# A helical minibinder against a MIP18 family-like protein

The target was a MIP18 family-like domain-containing protein from the TACK group: MSGENDVKEKIIQVLREVYDPEIPVNVYDLGLIYGIDVDQEGNVKIEMTLTAVGCPLAGMIAYRVEEAIKENVPEAKKVDIKIVWDPPWTPERITPEGREILRKVFGYDVVEKWMEHYRK

The starting binder had 70 residues: QSEEDEERLEVYEELVYKSRKQIQETIRLLEKKKREGKLSPEEERYFREEIRRFERMVRMYERMVERLRQ

Predicted starting complex, target first:
Amino acid sequence: MSGENDVKEKIIQVLREVYDPEIPVNVYDLGLIYGIDVDQEGNVKIEMTLTAVGCPLAGMIAYRVEEAIKENVPEAKKVDIKIVWDPPWTPERITPEGREILRKVFGYDVVEKWMEHYRK
Amino acid sequence: QSEEDEERLEVYEELVYKSRKQIQETIRLLEKKKREGKLSPEEERYFREEIRRFERMVRMYERMVERLRQ
């Protein structure tokens, strides 16, 4: 069993505890995490985005993610969070788990509704 | 319907819990950065706006919990 895979799984579980301040879903199930890279020395690089370009909270959310990983994943020696805007986030990226949460919260398949109004 | 309401209740209760936890963590991090002298006025405003957004979520979901329990 690869130790890097175990660390990545721990990071994912931590990310499921960090919530978006506008959409009531954690950042992982909202589809905001574009990549997680963990090397043999415990260097963690995460690429993530936000639901709106130029969000003024981008730095605060990145800081919360960084601190959550450092505090809960001792194997993560260095954590680097990079906010990226390309490709732009779409509701299609929401996981089945996130979609189920949103359906229960709103009482209908709100992700389907958001996709109907989304422009390319 | 009764099962669907129970599932929604569980989701709302979880969201209240998670949102309160996020508020606590955000406050702790804000105070840490302020004590360390690493917090600009702009950053403090953004931390406080994030806290306010989670507080609104808590109030909204607490109302939904109350409605479903009646």
């Amino acid at each position: 069993m690869s130790g890097e895979n175990d660390v990545k799984e721990k990071i994912i579980q931590v990310l499921r505890e960090v919530y978006d301040p506008e959409i009531p879903v954690n950042v992982y199930d909202l589809g905001l995490i574009y990549g997680i890279d963990v090397d043999q020395e415990g260097n963690v690089k995460i690429e993530m985005t936000l639901t709106a370009v130029g969000c003024p909270l981008a730095g605060m959310i990145a800081y919360r993610v960084e601190e959550a990983i450092k505090e809960n994943v001792p194997e993560a020696k260095k954590v680097d969070i990079k906010i990226v805007w390309d490709p732009p986030w779409t509701p299609e990226r929401i996981t089945p788990e996130g979609r189920e949460i949103l359906r229960k919260v709103f009482g209908y398949d709100v992700v389907e509704k958001w996709m109907e109004h989304y422009r390319k | 319907q009764s099962e669907e309401d129970e599932e929604r209740l569980e989701v709302y209760e979880e969201l209240v819990y998670k949102s309160r936890k996020q508020i606590q963590e955000t406050i702790r991090l804000l105070e840490k950065k302020k004590r360390e002298g690493k917090l600009s006025p702009e950053e403090e405003r953004y931390f406080r706006e994030e806290i306010r957004r989670f507080e609104r979520m808590v109030r909204m979901y607490e109302r939904m919990v109350e409605r479903l329990r009646q």

Two binder helices lay across the site. Its central feature was a target loop running from V18 to P24, just after the acidic E17. On one side, the target offered P56 and a helical surface bearing L57, M60, Y63, R64, E67 and E71. On the other lay its helical residues K104 and V105.

All structures and shifts in binding described here were computed from modelled complexes, and none was measured. Each mutant was compared with its parent, the best design up to that point.

## The central loop and the K104–V105 edge

The first mutant changed L to S at position 15 and K to E at position 21. The leucine had rested against target P24, and the lysine had formed a salt bridge with target E17. Predicted affinity fell sharply. The binder could no longer be placed reliably, so there were no new contacts to read. Loss of a hydrophobic contact and repulsion from target E17 were both plausible causes.

Again from the starting design, Y became F at position 12 and K became R at position 21. The tyrosine had touched target V105 and hydrogen-bonded to its backbone, while the lysine had paired with target E17. The modelled interaction got stronger, and this mutant became the parent. Binder F12 still met target V105, R21 kept the salt bridge, and binder R8 picked up a hydrogen bond to the V105 backbone. That bond may have made the hydroxyl dispensable, though neither change was tested alone.

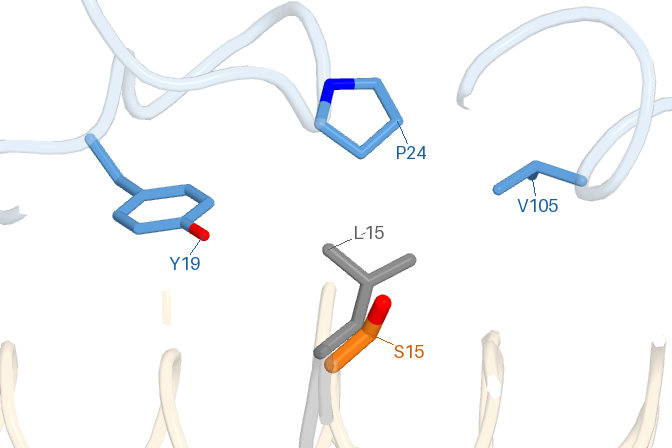
L to S at binder position 15 near target Y19, P24 and V105, with the old side chain gray, the new one orange and target residues blue. Throughout, dashed lines are the polar contacts of just the one model drawn; a bond that most other predictions lack is treated as absent in the text.



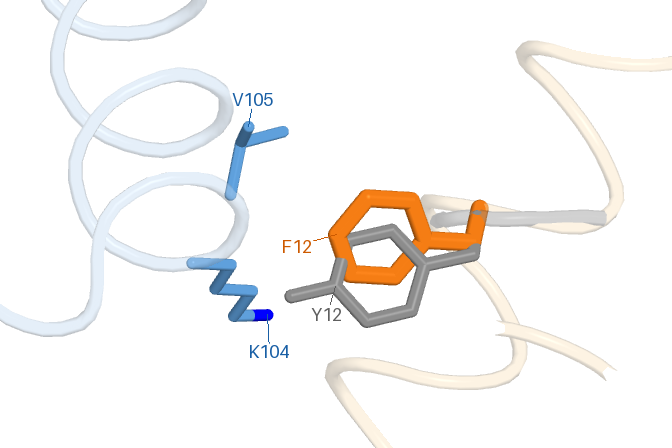
Y to F at binder position 12, beside target K104 and V105.

Next came V to F at position 11 and M to F at position 57. In the parent, the valine had contacted target K104, and the methionine had lain against target P21 and P24. The pair was predicted to impair binding severely. Binder F11 spread across target I101, K104 and V105, but binder R8 lost its hold on K104, and binder F57 kept only target P24. A bulky ring may have displaced neighbouring contacts, although either change could have been responsible.

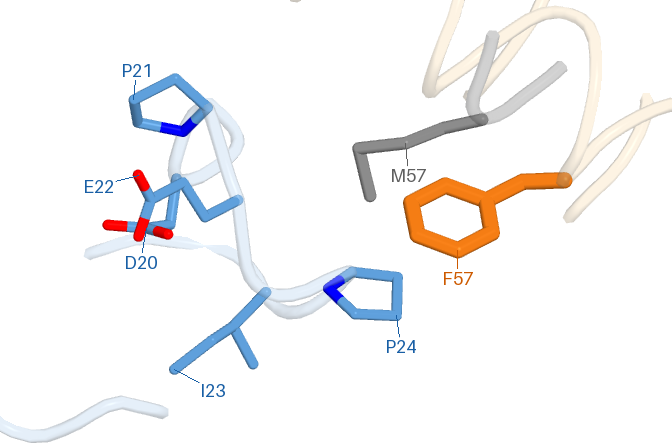
M to F at binder position 57, with the target loop from D20 to P24.

Another mutant changed F to Y at both positions 47 and 54. Binder F47 had leaned on target M60 and Y63, and binder F54 had covered target Y19, D20, P21 and R64. The modelled interaction became much weaker. The tyrosine at 47 retained only target M60, the one at 54 only target P21, and binder Q22 lost its hydrogen bond to target R64. Probably at least one ring sat where a hydroxyl had too little room or no partner to replace water.

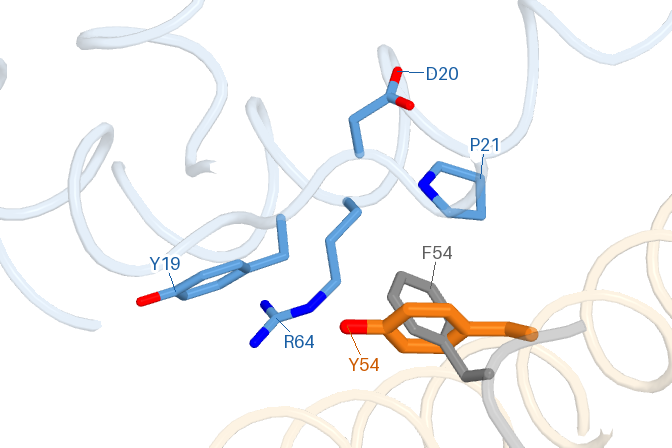
F to Y at binder position 54, among target Y19, D20, P21 and R64.

## The helical surface around target R64

E was changed to D at position 25, together with K to R at position 33. The glutamate had sat close to the like-charged target E71, and the lysine had lain against target Y63. Predicted affinity rose, and both changes were carried forward. Binder D25 had no steady target contact, R33 stayed on target Y63, and binder E43 and Y46 gained contact with target M60. The shorter acid may have eased repulsion, and arginine's flat end may have suited the aromatic ring.

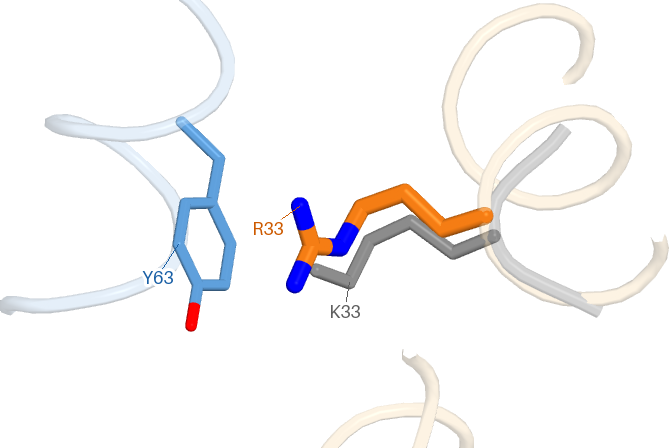
K to R at binder position 33, next to target Y63.

The following mutant combined Y to R at position 17, Y to Q at position 46 and E to M at position 50. Binder Y17 had made no lasting contact, and Y46 had touched target P56, L57 and M60. Binder E50 had met target P21 and formed a salt bridge with target R64. The combination was predicted to be advantageous and became the parent.

Binder R17 also stayed clear of the target. The new glutamine hydrogen-bonded to the backbone of target P56 while keeping L57 and M60, and the methionine settled among target P21, L57 and M60. Target R64 now paired with binder D25, although binder R21 lost its bridge to target E17. Methionine plausibly suited this hydrophobic patch better than an acid, but the gain belonged to the set as a whole.

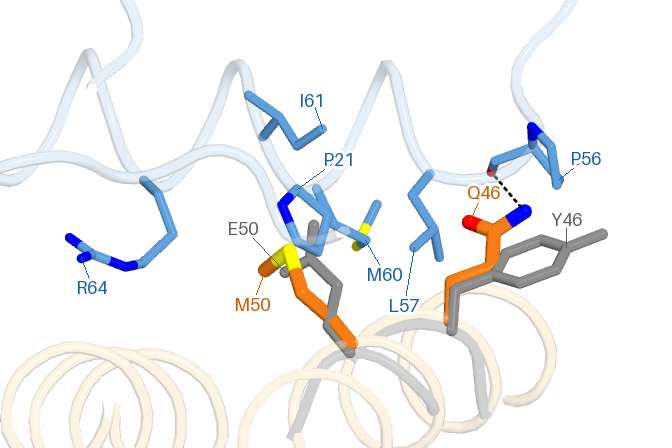
E to M at binder position 50 and Y to Q at 46, with target P21, P56, L57, M60, I61 and R64.

On this parent, T became R at position 26 and M became F at position 50. The threonine had hydrogen-bonded to target R64, and the methionine had occupied the patch of target P21, L57 and M60. These changes were predicted to be highly damaging, and no dependable bound arrangement emerged. The new arginine may have repelled target R64, or the rigid ring may not have fitted where a flexible chain had.

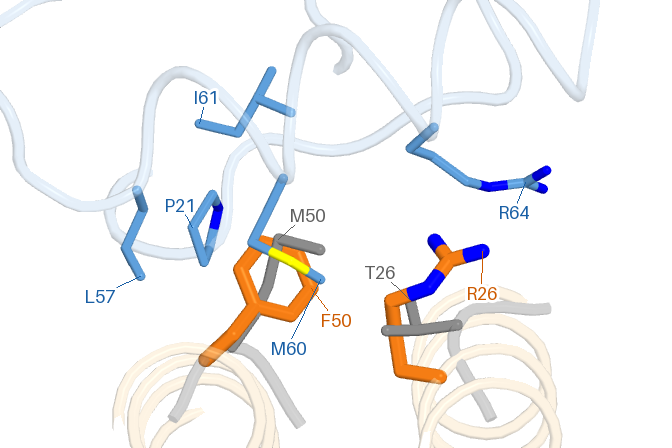
M to F at binder position 50 and T to R at 26, with target P21, L57, M60, I61 and R64.

## The target's E17–Y19 segment

Q to H at position 22 was paired with Q to W at position 46. Binder Q22 had hydrogen-bonded to target R64 and to the backbone of target E17 and Y19, while touching V18 and Y19. Binder Q46 had bonded to the target P56 backbone and touched L57 and M60. Predicted affinity dropped steeply. The histidine contacted target V18, Y19 and R64, and the tryptophan contacted target P56, L57 and M60, but neither retained the hydrogen bonds. Contact alone apparently did not replace them.

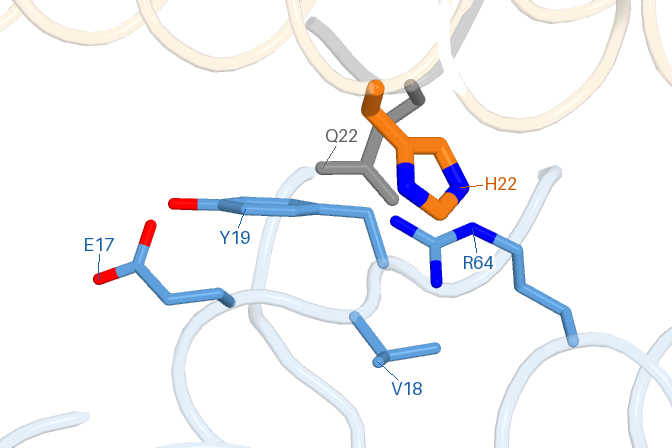
Q to H at binder position 22, with target E17, V18, Y19 and R64.

A further mutant changed Q to V at position 22, R to T at position 33 and E to M at position 43. The glutamine had linked the target loop to target R64. Binder R33 and E43 had both hydrogen-bonded to target Y63, with E43 also touching target M60. The modelled interaction weakened greatly. The threonine still bonded to target Y63 and the methionine rested against it, but the valine reached only target Y19. Losing the glutamine's polar network was a likely contributor.

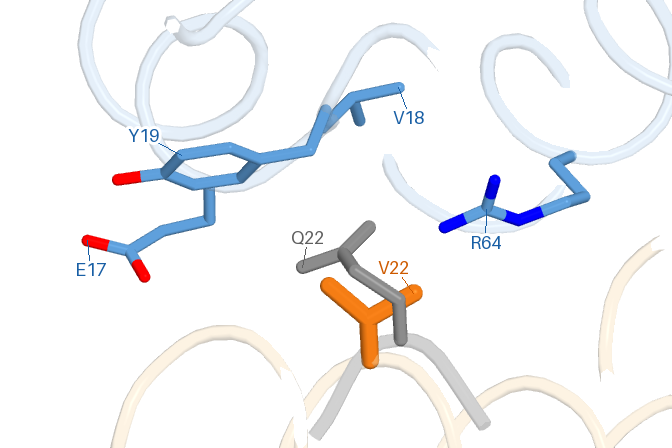
Q to V at binder position 22, with target E17, V18, Y19 and R64.

Then Q became M at position 22, R became H at position 28 and E became L at position 43. Besides the glutamine's network, the parent had a salt bridge from binder R28 to target E71 and contacts from binder E43 to target M60 and Y63. Binding was predicted to be badly impaired. The methionine lay against target V18, Y19 and R64 without hydrogen bonds, and the other new residues made no consistent contact. All these replacements of binder Q22 pointed to a need for its amide, though each came with other changes.

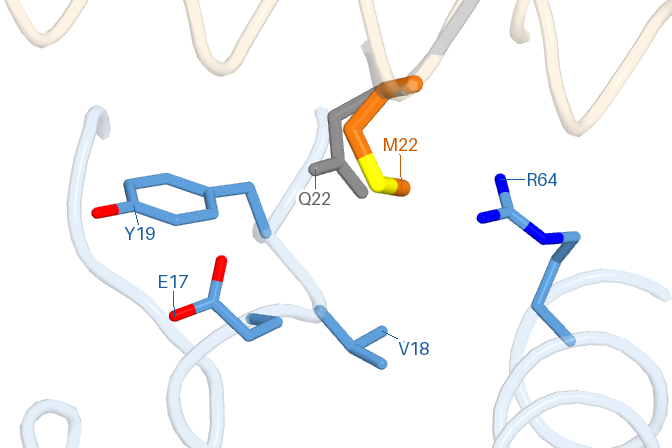
Q to M at binder position 22, with target E17, V18, Y19 and R64.

K to P at position 18 came with D to E at position 25. The lysine had paired with target E17 and touched target Y19, and the aspartate had paired with target R64. There was a large fall in predicted affinity. Proline kept the Y19 contact, but both salt bridges vanished, and binder E25 again approached target E71. Proline, which lacks a backbone NH, may also have distorted the binder's first helix.

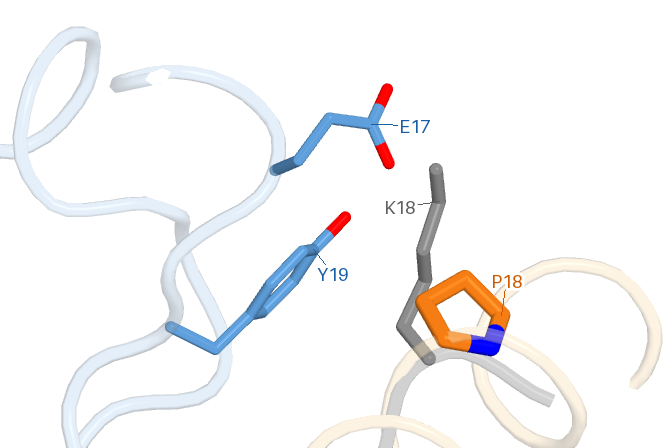
K to P at binder position 18, beside target E17 and Y19.

## Target P21–E22 and the flanking polar contacts

The next changes were E to R at position 7, K to I at position 18 and R to G at position 53. Binder E7 had only grazed target K104, whereas K18 had engaged target E17 and Y19. Binder R53 had stretched over target P21, E22 and L57, forming a salt bridge with E22. The modelled interaction got far weaker. The new arginine likewise grazed target K104, the isoleucine kept only target Y19, and the glycine scarcely reached target P21. Lost salt bridges, including that between binder D25 and target R64, probably contributed.

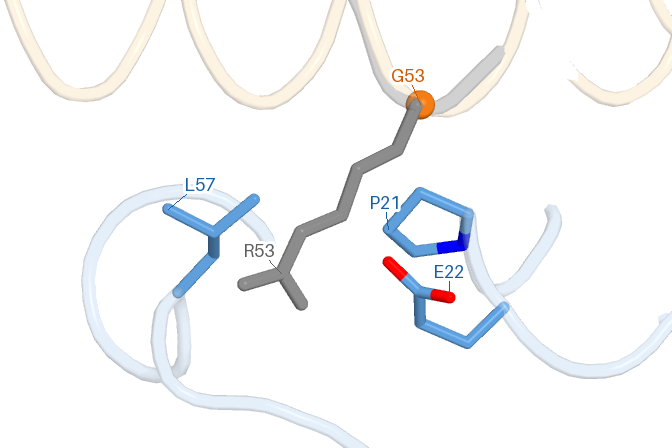
R to G at binder position 53, with target P21, E22 and L57.

R to G at position 53 was also tried with R to S at position 33. The former arginine had covered target P21, E22 and L57, and the latter had lain against and bonded to target Y63. Predicted affinity fell, though less steeply than in the preceding mutant. Serine preserved only the hydrogen bond, and glycine again left little contact. Removing the long side chains probably cost buried surface, and glycine may have loosened the second helix.

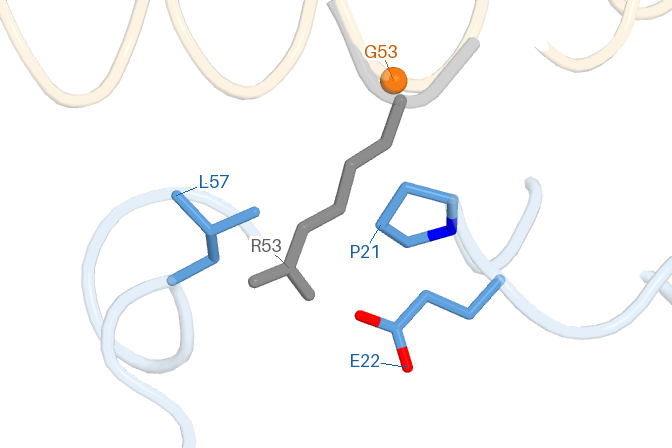
R to G at binder position 53, facing target P21, E22 and L57.

In another mutant, K became Y at position 18 and M became R at position 57. The lysine had contacted target E17 and Y19, and the methionine had lain along target P21, E22 and I23. This pair was predicted to be very damaging. The tyrosine touched target Y19 without a salt bridge. The arginine hydrogen-bonded to the backbone of target D20 and P21, but binder Y61 lost target P24. The new bonds apparently could not offset losing the lysine or placing a charge against a largely nonpolar stretch.

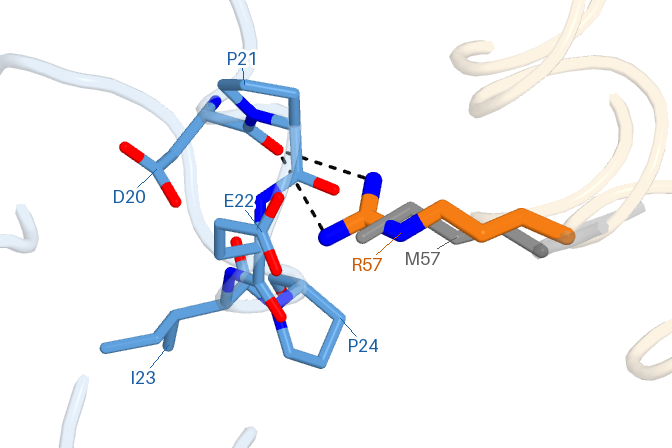
M to R at binder position 57, along target D20 to P24.

R to N at position 33 and R to G at position 53 were then combined with M to F at position 57. The old residues had contacted, respectively, target Y63, target P21, E22 and L57, and target P21 to I23. The modelled interaction got weaker. Asparagine bonded to target Y63 and phenylalanine kept the methionine's partners, but glycine had no stable contact, a likely source of the loss. This milder decline hinted that the ring at position 11 had hurt the earlier F57 mutant, though the parents differed.

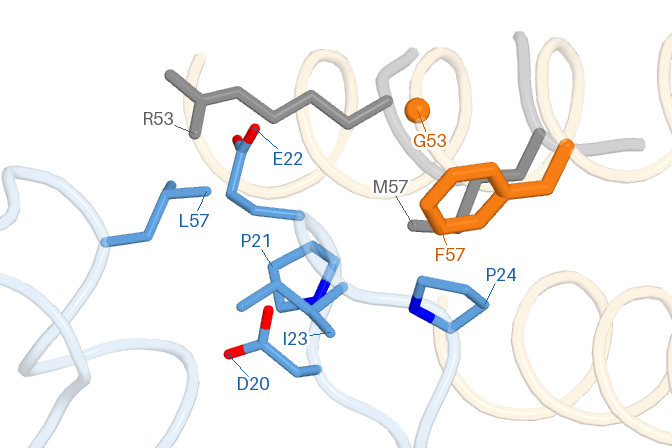
M to F at binder position 57 and R to G at 53, with target D20 to P24 and L57.

K to I at position 18 was joined by T to D at position 26 and E to R at position 43. The lysine had engaged target E17 and Y19, the threonine target R64, and the glutamate target M60 and Y63. The set was predicted to impair binding heavily. Isoleucine kept only target Y19, and arginine merely brushed target G59 and M60. Binder D26 formed a salt bridge with target R64, but binder D25 and L29 lost contact with that residue. The new bridge thus seemed to replace an existing one while other polar contacts disappeared.

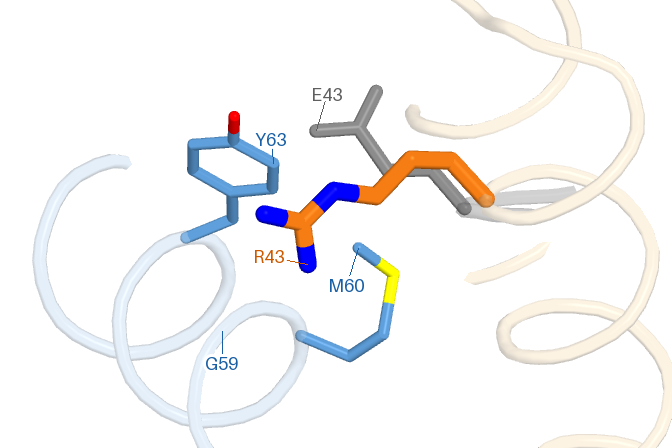
E to R at binder position 43, near target G59, M60 and Y63.

## The whole interface

The best design was the parent established by the sixth mutant: QSEEDEERLEVFEELVRKSRRQIQDTIRLLEKRKREGKLSPEEERQFREMIRRFERMVRMYERMVERLRQ

It carried F12, R17, R21, D25, R33, Q46 and M50 in place of the starting residues. Its interface was modelled with confidence, and its predicted binding was far better than that of the start.

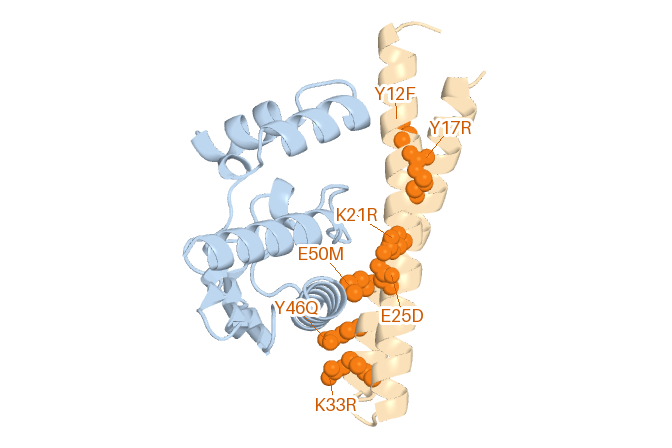
The final complex, with the target pale blue, the binder pale orange and side chains that differ from the start as orange spheres.

The predictions favored a hydrophobic centre bordered by well-placed polar groups, though individual preferences were inferred from combined changes. On the binder, that meant methionine at 50 against target P21, L57 and M60, and phenylalanines at 47 and 54. Binder L15 and M57 covered the target loop, while binder V11 and F12 met target K104 and V105.

Among polar positions, the predictions favored glutamine at 22 to link the target loop's backbone to R64, and glutamine at 46 to reach the target P56 backbone. They also favored lysine at 18 and arginine at 53 opposite target E17 and E22, aspartate at 25 and threonine at 26 beside target R64, and arginine at 33 and glutamate at 43 at target Y63.

They disfavored mutants that removed the amide at 22, gave up the positive charge at 18 or 53, added hydroxyls to the central phenylalanines, put rings at 11 or 50, or brought an acid close to target E71. Proline and glycine within the binder's helices also accompanied weaker predicted binding.